# Fitting an antibody to Gar1

How can one binder suit a surface that mixes exposed nonpolar side chains, charges of both signs and a basic, glycine-rich tail? This is the problem posed by the H/ACA RNA-protein complex protein Gar1 from a Candidatus Methanomethylophilaceae archaeon. All structures and binding effects here are model predictions, and experiments might disagree.

Target: MDYLGEVETITHDGKIIVRAVTTPDVNNTVFDSLEHKIGTVKRVFGPVDSPYVTVLPTTKADLNGYLNKKTYFKGENRNGKDKGRRGRN

Starting antibody Fv: VH: QVQLRESGPGLVKPSQTLSLTCTVSGDSVNNEDYGWNWIRQRPGRGLEWIGYIFEEGIIRYNPSLRSRIAISLETAKNQLSLRLSSVSAADTAIYYCARINYDYFDDYFFQLFDFWGQGTLVTVSS VL: DIQMTQSPSSLSASVGDRVTITCRASHNINNYLNWYQQKPGKAPKLLIYAASKLHSGVPSRFSGSGSRTDFTLTISSLQPEDFAAYYCQQGKSVPFTFGQGTRLEIK

Predicted starting complex, target first:
Amino acid sequence: MDYLGEVETITHDGKIIVRAVTTPDVNNTVFDSLEHKIGTVKRVFGPVDSPYVTVLPTTKADLNGYLNKKTYFKGENRNGKDKGRRGRN
Amino acid sequence: QVQLRESGPGLVKPSQTLSLTCTVSGDSVNNEDYGWNWIRQRPGRGLEWIGYIFEEGIIRYNPSLRSRIAISLETAKNQLSLRLSSVSAADTAIYYCARINYDYFDDYFFQLFDFWGQGTLVTVSS
Amino acid sequence: DIQMTQSPSSLSASVGDRVTITCRASHNINNYLNWYQQKPGKAPKLLIYAASKLHSGVPSRFSGSGSRTDFTLTISSLQPEDFAAYYCQQGKSVPFTFGQGTRLEIK
């Protein structure tokens, strides 16, 4: 389990935004400090050395409880180097 | 095609707040795929990134200006705004709004300012 | 902050010339380097991103190369419309920073 970063905000449509210290892959699993699954990585954006990571939570309940909490991630074995693509219309 | 257009006062007095708007057409400011930026170009100096807003609640500012900046979205008008408080002659510049886009290849993401407004000159003078 | 330094500050050249502009970063920025063209009285226009990828609609006479700290923009055969200012910009760290610019003038 690698440190991802701290939760900076919760979007009004129920996404968790982490200010990360590293770039995870899309679909990596995200955990709290007690190793409870929080959700999965949907998108990475922002500056490369401190990116924002959008996490789709496993549940929409009590999301504000994650604010300022440390998060961690664990890769799915998906060729380690594979990054998600940002959608474009 | 997306277009951006800045508007606001051309002249602002020292110590007042500079307020600018950027009207976006051809896309929505609420589109989660893009970030929306303010960048300025001061006389005799290069380009300076001011800050961006990406999705409600995700805002980053240049540390050199952070205490004086507010960037927000006005989704009903498809606009982004800039407020810069306590201005001085050093804030005289052409102000641009710009869209930040992201692309991914070779396991890396990249960011680029792919569309810019025409710019608006703001002069700070008593 | 990552400082971006362009060389030369200005350059005179003739139509048909091959032109090279360099950009140096104070820190390793991998390939997170963009190039912009700015004509007088106009906003900057994206030319190249990720050090070497041409933005849509940019003529193939423009090319970019480099990585880490040293980057180059090349125009293989200058056209009249290429006389402008050129800026590099790093996209690795906030604040995003630009080089001081290179003015390309007709000889």
């Amino acid at each position: 389990m690698d440190y991802l970063g701290e939760v900076e905000t919760i979007t009004h449509d129920g996404k968790i935004i982490v200010r990360a210290v590293t770039t995870p892959d899309v679909n990596n699993t995200v955990f709290d400090s007690l190793e409870h699954k929080i959700g999965t990585v949907k998108r990475v954006f922002g500056p490369v050395d401190s990116p924002y990571v959008t996490v789709l939570p496993t549940t929409k309940a009590d999301l504000n409880g994650y604010l300022n909490k440390k998060t961690y991630f664990k890769g799915e074995n998906r060729n380690g180097k594979d990054k998600g693509r940002r959608g474009r219309n | 095609q997306v277009q951006l257009r800045e508007s606001g006062p051309g002249l602002v007095k020292p110590s007042q707040t500079l307020s600018l708007t950027c009207t976006v057409s051809g896309d929505s400011v609420n589109n989660e795929d893009y970030g929306w930026n303010w960048i300025r170009q001061r006389p005799g100096r290069g380009l300076e990134w001011i800050g961006y807003i990406f999705e409600e609640g995700i805002i980053r500012y240049n540390p050199s200006l952070r205490s004086r900046i507010a960037i927000s979205l006005e989704t009903a008008k498809n606009q982004l705004s800039l407020r810069l408080s306590s201005v001085s002659a050093a804030d005289t510049a052409i102000y641009y709004c710009a869209r930040i886009n992201y692309d991914y290849f070779d396991d890396y993401f990249f960011q680029l300012f792919d569309f810019w407004g025409q710019g608006t000159l703001v002069t700070v003078s008593s | 902050d990552i400082q971006m330094t362009q060389s030369p500050s200005s350059l005179s050249a003739s139509v048909g010339d091959r032109v090279t502009i360099t950009c140096r970063a104070s820190h390793n920025i991998n390939n997170y380097l963009n190039w912009y063209q700015q004509k007088p009285g106009k906003a900057p226009k994206l030319l190249i991103y990720a050090a070497s990828k041409l933005h849509s609609g940019v003529p193939s006479r423009f090319s970019g190369s480099g990585s880490r700290t040293d980057f180059t923009l090349t125009i293989s055969s200058l056209q009249p419309e290429d006389f402008a200012a050129y800026y590099c910009q790093q996209g690795k760290s906030v604040p995003f920073t630009f080089g001081q610019g290179t003015r390309l003038e007709i000889k």

H: and L: mark heavy- and light-chain residues, numbered sequentially along each chain, and unprefixed residues are Gar1's. Each variant is compared with the reference, the best design so far.

## V to L at position L:94

L:V94 in CDR-L3 rests against P47. What does a longer side chain do?

Prediction: Affinity is essentially unchanged. The pose shifts and leucine still meets P47, while L:F96 loses it. Either aliphatic residue seems to suit the proline ring.

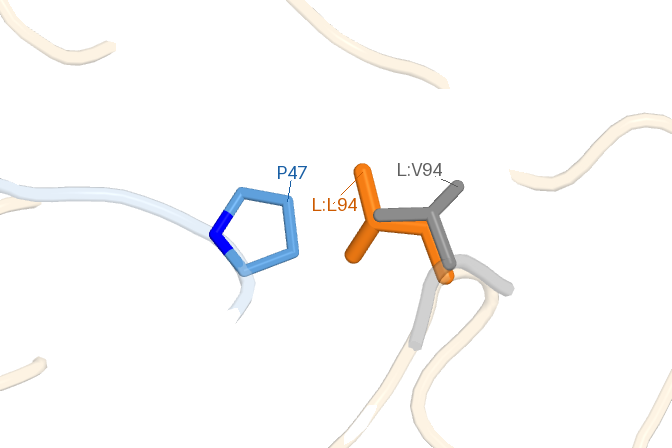
V to L at position L:94 beside P47, with the old side chain gray, the new one orange and target residues blue. Throughout, dashed lines are the polar contacts of just the one model drawn; some don't hold up in repeat predictions, and the text doesn't count them.

## S to F at position L:93

L:S93 only grazes P47 and D49. How does an aromatic ring fare?

Prediction: Affinity holds steady. Phenylalanine lies against D49, probably a poor partner for a nonpolar ring.

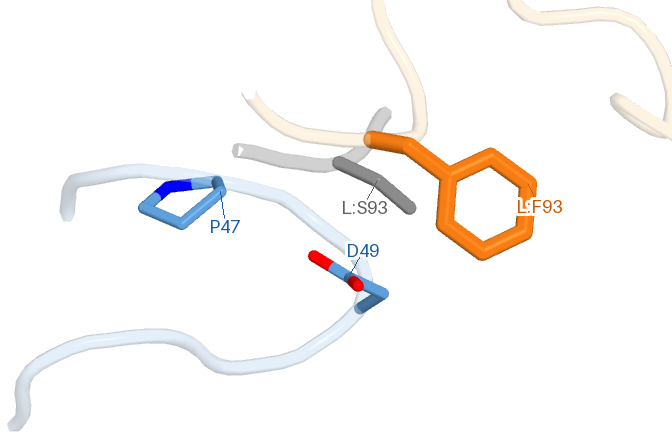
S to F at position L:93, with P47 and D49.

## R to K at position H:60

H:R60 in CDR-H2 leans on Y52, near the like-charged R19. Does the choice of base matter?

Prediction: There is no appreciable change in affinity. Lysine keeps both relationships, as suits another long, positive side chain.

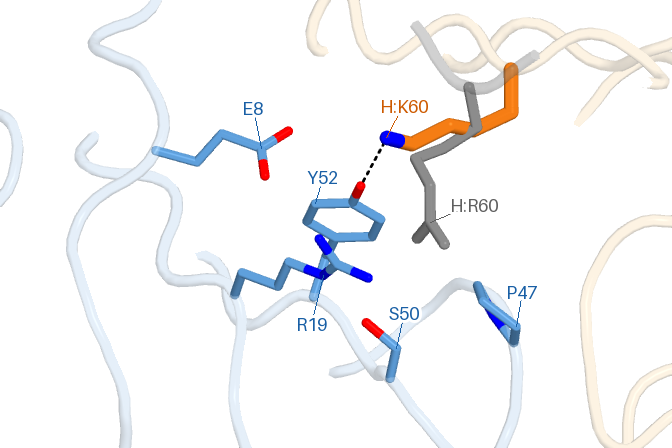
R to K at position H:60, with E8, R19 and Y52.

## Y to D at H:34, Y to F at H:102, Y to I at H:104, F to S at H:109

H:Y34 has no steady contact. In CDR-H3, H:Y102 touches F45, H:Y104 hydrogen-bonds to the V44 backbone and meets G84 and R86, and H:F109 covers T23, V44, F45, G46, V48 and P51. What follows from replacing all four?

Prediction: Affinity stays about level. H:D34 and H:S109 make no steady contact, but in a shifted pose H:F102 and H:I104 meet F45, H:F102 bonds backbone to backbone with G46, and H:R60 pairs with E8. These gains may offset the lost ring at H:109.

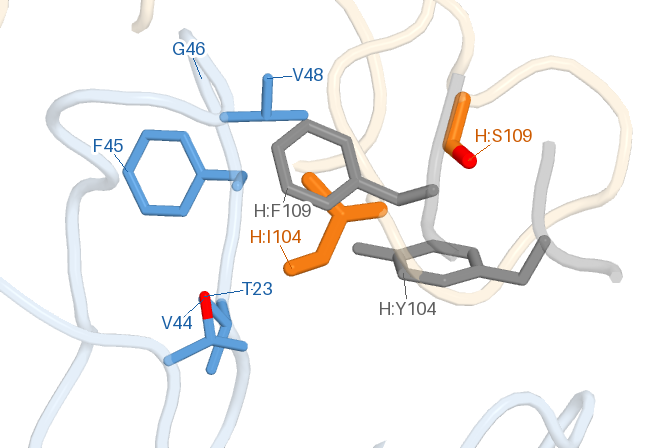
Y to I at position H:104 and F to S at H:109, with V44, F45 and V48, the old binder overlaid on the new pose.

## E to Y at position H:55

H:E55 in CDR-H2 forms a salt bridge with R43. What comes of trading charge for a ring?

Prediction: Affinity increases, and this variant becomes the reference. The pose shifts, with H:Y55 against F45, H:D33 taking up the R43 salt bridge, and H:E56 reaching T11 and the H12 backbone. The binder plausibly gains nonpolar contact without leaving R43 unpaired.

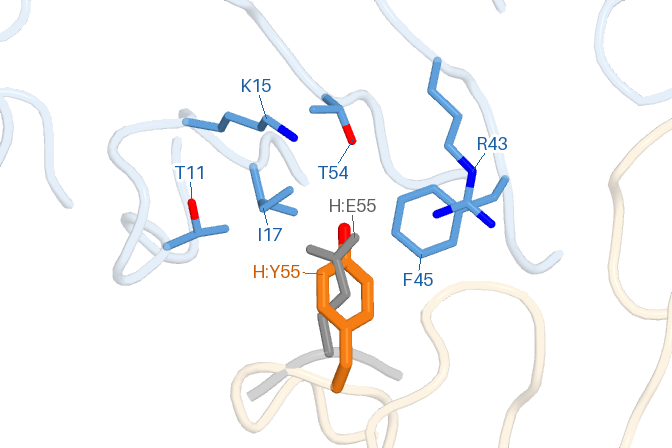
E to Y at position H:55, with T11, R43 and F45.

## E to L at H:56, I to Y at H:59, R to G at H:60, Y to L at L:32

H:E56 touches T11 and hydrogen-bonds to H12, while H:I59 brushes E8 and Y52. H:R60 now pairs with E8, lies against R19 and bonds to Y52, and L:Y32 touches V48. What is their joint replacement worth?

Prediction: Affinity decreases. H:L56 keeps only T11, H:G60 loses its contacts, H:Y59 grazes Y52 and L:L32 retains V48. The missing polar bonds are a likely cause, though no mutation is isolated.

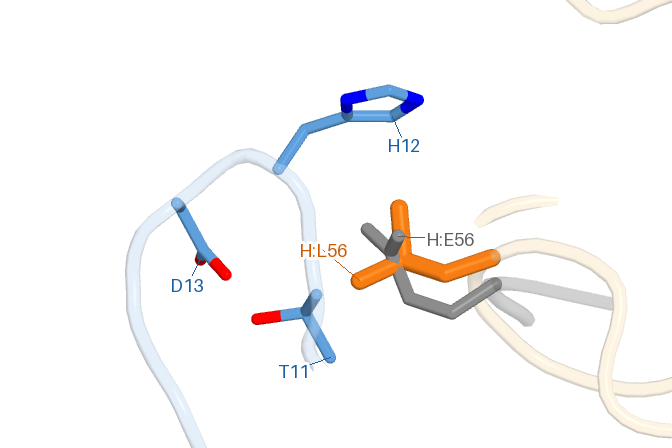
E to L at position H:56, with T11, H12 and D13.

## Y to R at position H:104

In the current reference, H:Y104 has no steady partner. What does a positive charge do here?

Prediction: Affinity is much the same. Arginine finds no partner either, so little appears to be gained or lost.

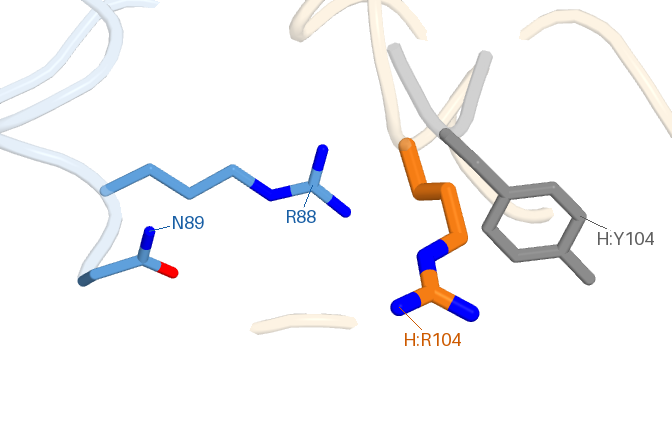
Y to R at position H:104, with R88 and N89.

## N to S at position H:101

H:N101 in CDR-H3 makes no steady contact with Gar1. Does shortening it register?

Prediction: An increase in affinity makes this the new reference. Serine also stays clear of the target, but the pose shifts, H:Y104 regains its bond to the V44 backbone, and H:D33 gains a backbone hydrogen bond with R43. The effect is presumably indirect, perhaps through loop shape.

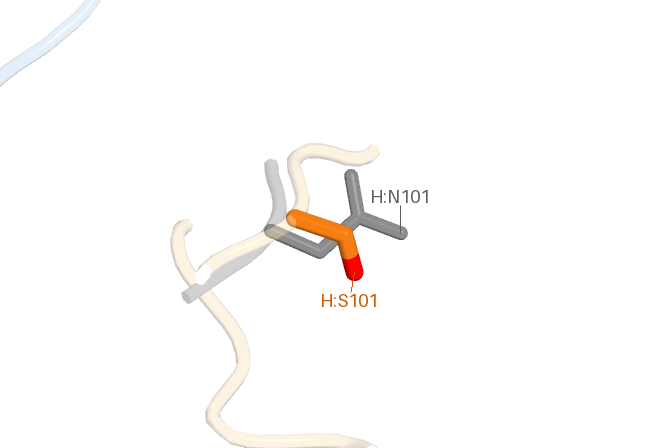
N to S at position H:101, the old binder overlaid on the new pose, with no target residue near enough to draw.

## E to R at H:32, Y to I at H:34, Y to D at H:102, F to L at H:109

H:E32 in CDR-H1 pairs with K15 and K42 and has a backbone bond with R43, which H:Y34 grazes. H:Y102 touches F45 and bonds to the G46 backbone, and H:F109 spans T23, V44, F45, V48 and P51. How does Gar1 receive this set?

Prediction: Affinity decreases sharply. The pose shifts, H:R32 and H:I34 lack steady contacts, H:D102 only brushes R88, and H:L109 loses F45 and P51. Reversing a charge beside lysines and uncovering F45 may both contribute.

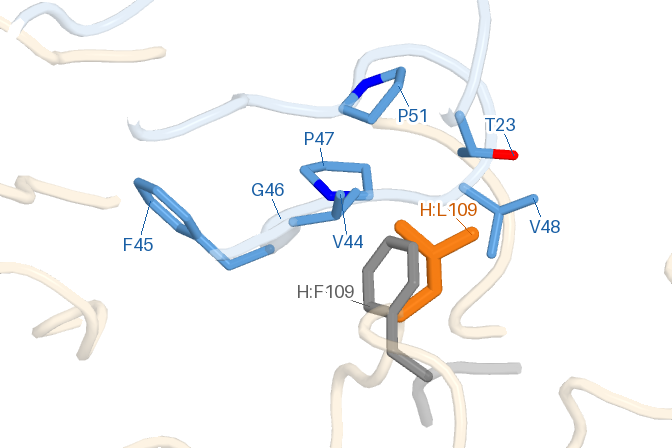
F to L at position H:109, with T23, V44, F45, V48 and P51.

## S to G at position L:93

L:S93 now hydrogen-bonds to D49. What happens without its hydroxyl?

Prediction: Affinity hardly moves. Glycine only skims D49, and H:R60 gains a bond to S50. With phenylalanine also tolerated, this side chain seems to matter little.

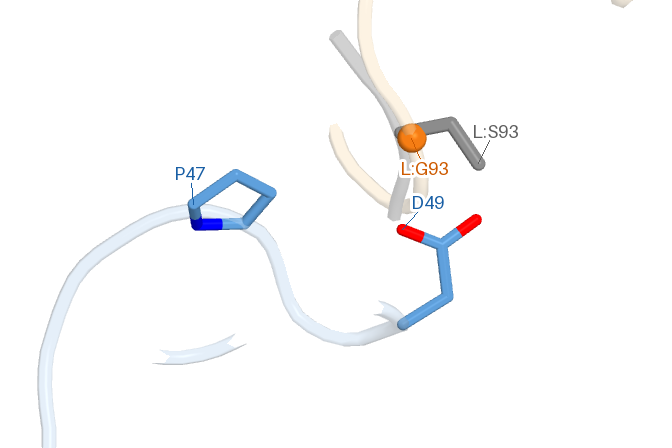
S to G at position L:93, with P47 and D49.

## Y to T at position H:104

H:Y104 now bonds to the V44 backbone and touches N89. How does a shorter hydroxyl-bearing residue compare?

Prediction: Affinity decreases. Threonine makes no steady contact, probably for lack of reach. Earlier replacements were tolerated, but one came with other mutations and a new pose, and the other while this tyrosine was unengaged.

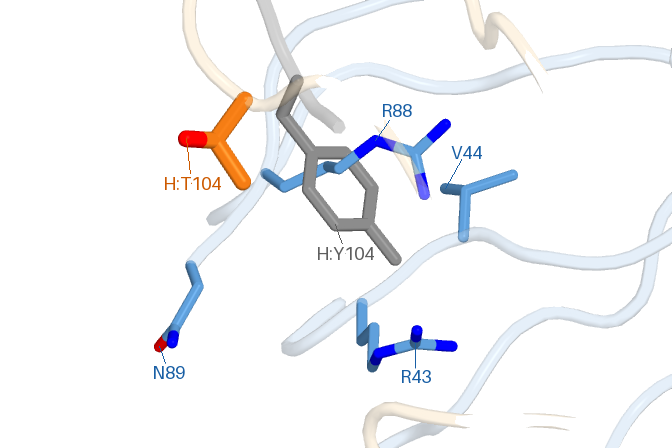
Y to T at position H:104, with R43, V44, R88 and N89.

## F to I at H:105, D to Y at H:107, F to Y at H:109, G to S at L:91

H:F105 has no steady contact, H:D107 touches R86, H:F109 covers T23, V44, F45, V48 and P51, and L:G91 grazes V48. What do these mutations do together?

Prediction: Affinity increases, and all four enter the reference. H:Y109 lies against V44, F45, V48 and R86 and hydrogen-bonds to the G46 and P47 backbone. H:Y107 bonds backbone to backbone with R86, while H:I105 and L:S91 add no firm contact. A ring that also satisfies backbone groups is an attractive explanation, but the credit cannot be divided.

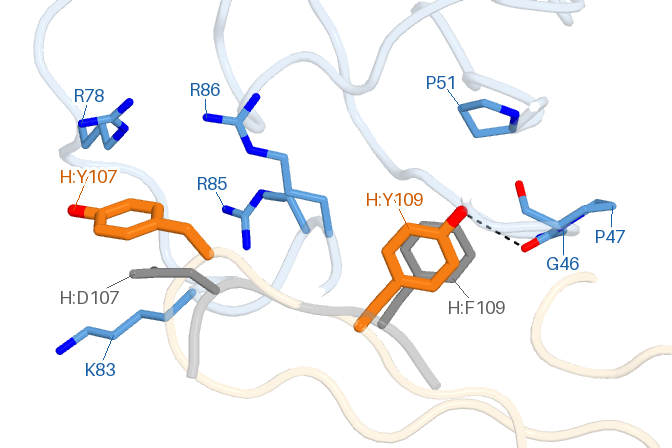
F to Y at position H:109 and D to Y at H:107, with G46, P47 and R86.

## Y to E at position H:109

H:Y109 touches V44, F45, V48 and R86 and bonds to G46 and P47. How does an acid fare beside the basic tail?

Prediction: The decrease in affinity is large. Glutamate forms a salt bridge with R86 but gives up the other contacts, and H:Y104 loses its V44 bond. In this pose, a charge pair apparently cannot replace the ring's packing and hydrogen bonds.

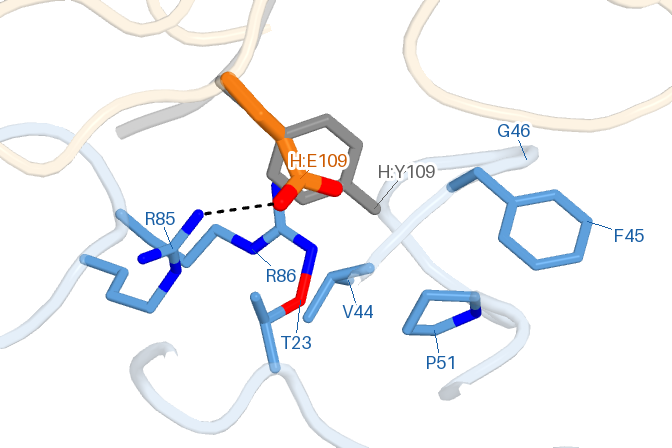
Y to E at position H:109, with V44, F45, G46 and R86.

## Y to I at H:104, Y to D at H:108, Y to S at H:109, S to G at L:93

H:Y104 bonds to V44, and H:Y109 sits against the stretch from V44 to V48. H:Y108 touches R86 and G87 and shares a backbone bond with R85, while L:S93 bonds to D49. What results from smaller residues throughout?

Prediction: Affinity decreases steeply. H:I104 disengages, H:D108 keeps only R86, H:S109 grazes V44 and L:G93 skims P47 and D49. The lost tyrosines are the likelier cause, since L:G93 alone was neutral. H:I104 and H:S109 were tolerated earlier, but alongside H:F102 and with compensating contacts.

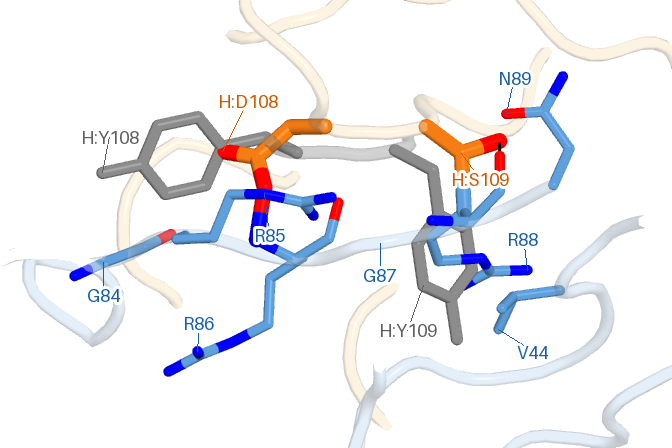
Y to S at position H:109 and Y to D at H:108, with V44, R85, R86 and G87.

## Y to V at H:104, Y to H at H:107, Y to F at H:109, F to L at L:96

H:Y104, H:Y107 and H:Y109 bond to the target backbone at V44, R86, and G46 and P47 respectively, and L:F96 touches P47. What is the effect of exchanging these aromatics?

Prediction: Again affinity decreases by a wide margin. H:V104 and L:L96 lose contact, H:H107 only brushes D25, and H:F109 keeps just V44. Phenylalanine served at H:109 in earlier references, so the combined losses probably matter more than that hydroxyl alone.

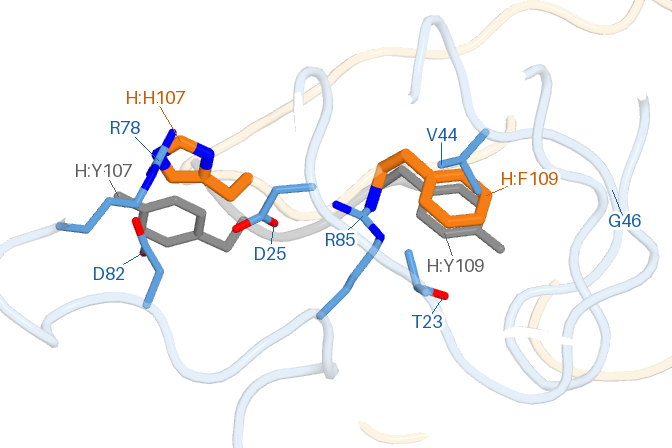
Y to F at position H:109 and Y to H at H:107, with D25, V44 and G46.

## What Gar1 wants from a binder

The best design carries H:Y55, H:S101, H:I105, H:Y107, H:Y109 and L:S91. Its modelled interface is confident, and its predicted affinity is far above that of the start.

Final design: VH: QVQLRESGPGLVKPSQTLSLTCTVSGDSVNNEDYGWNWIRQRPGRGLEWIGYIFYEGIIRYNPSLRSRIAISLETAKNQLSLRLSSVSAADTAIYYCARISYDYIDYYYFQLFDFWGQGTLVTVSS VL: DIQMTQSPSSLSASVGDRVTITCRASHNINNYLNWYQQKPGKAPKLLIYAASKLHSGVPSRFSGSGSRTDFTLTISSLQPEDFAAYYCQQSKSVPFTFGQGTRLEIK

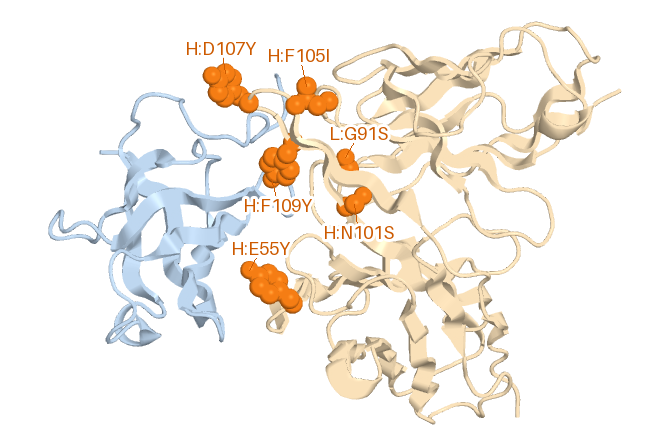
The final complex, with Gar1 pale blue, the binder pale orange and the side chains that differ from the start as orange spheres.

The predictions favor tyrosines at H:102, H:104 and especially H:109, which together cover the nonpolar stretch from V44 to V48 and hydrogen-bond to its backbone. H:Y107 and H:Y108 hold the tail at R85 and R86 through backbone bonds. L:Y32, L:V94 and L:F96 add packing at V48 and P47, and L:K92 bonds to the V48 and D49 backbone.

Around this core, the predictions favor a small serine at H:101 and tyrosine at H:55, which ends up against T11. They retain an acid at H:32 for K15, a hydrogen-bonding side chain at H:56 for H12, and a long base at H:60 against Y52, though the evidence for these comes largely from grouped mutations. L:93 is permissive. In the final pose, they argue against shortening H:104, removing several CDR-H3 rings at once, or trading H:Y109 for an acid, even one that gains a salt bridge.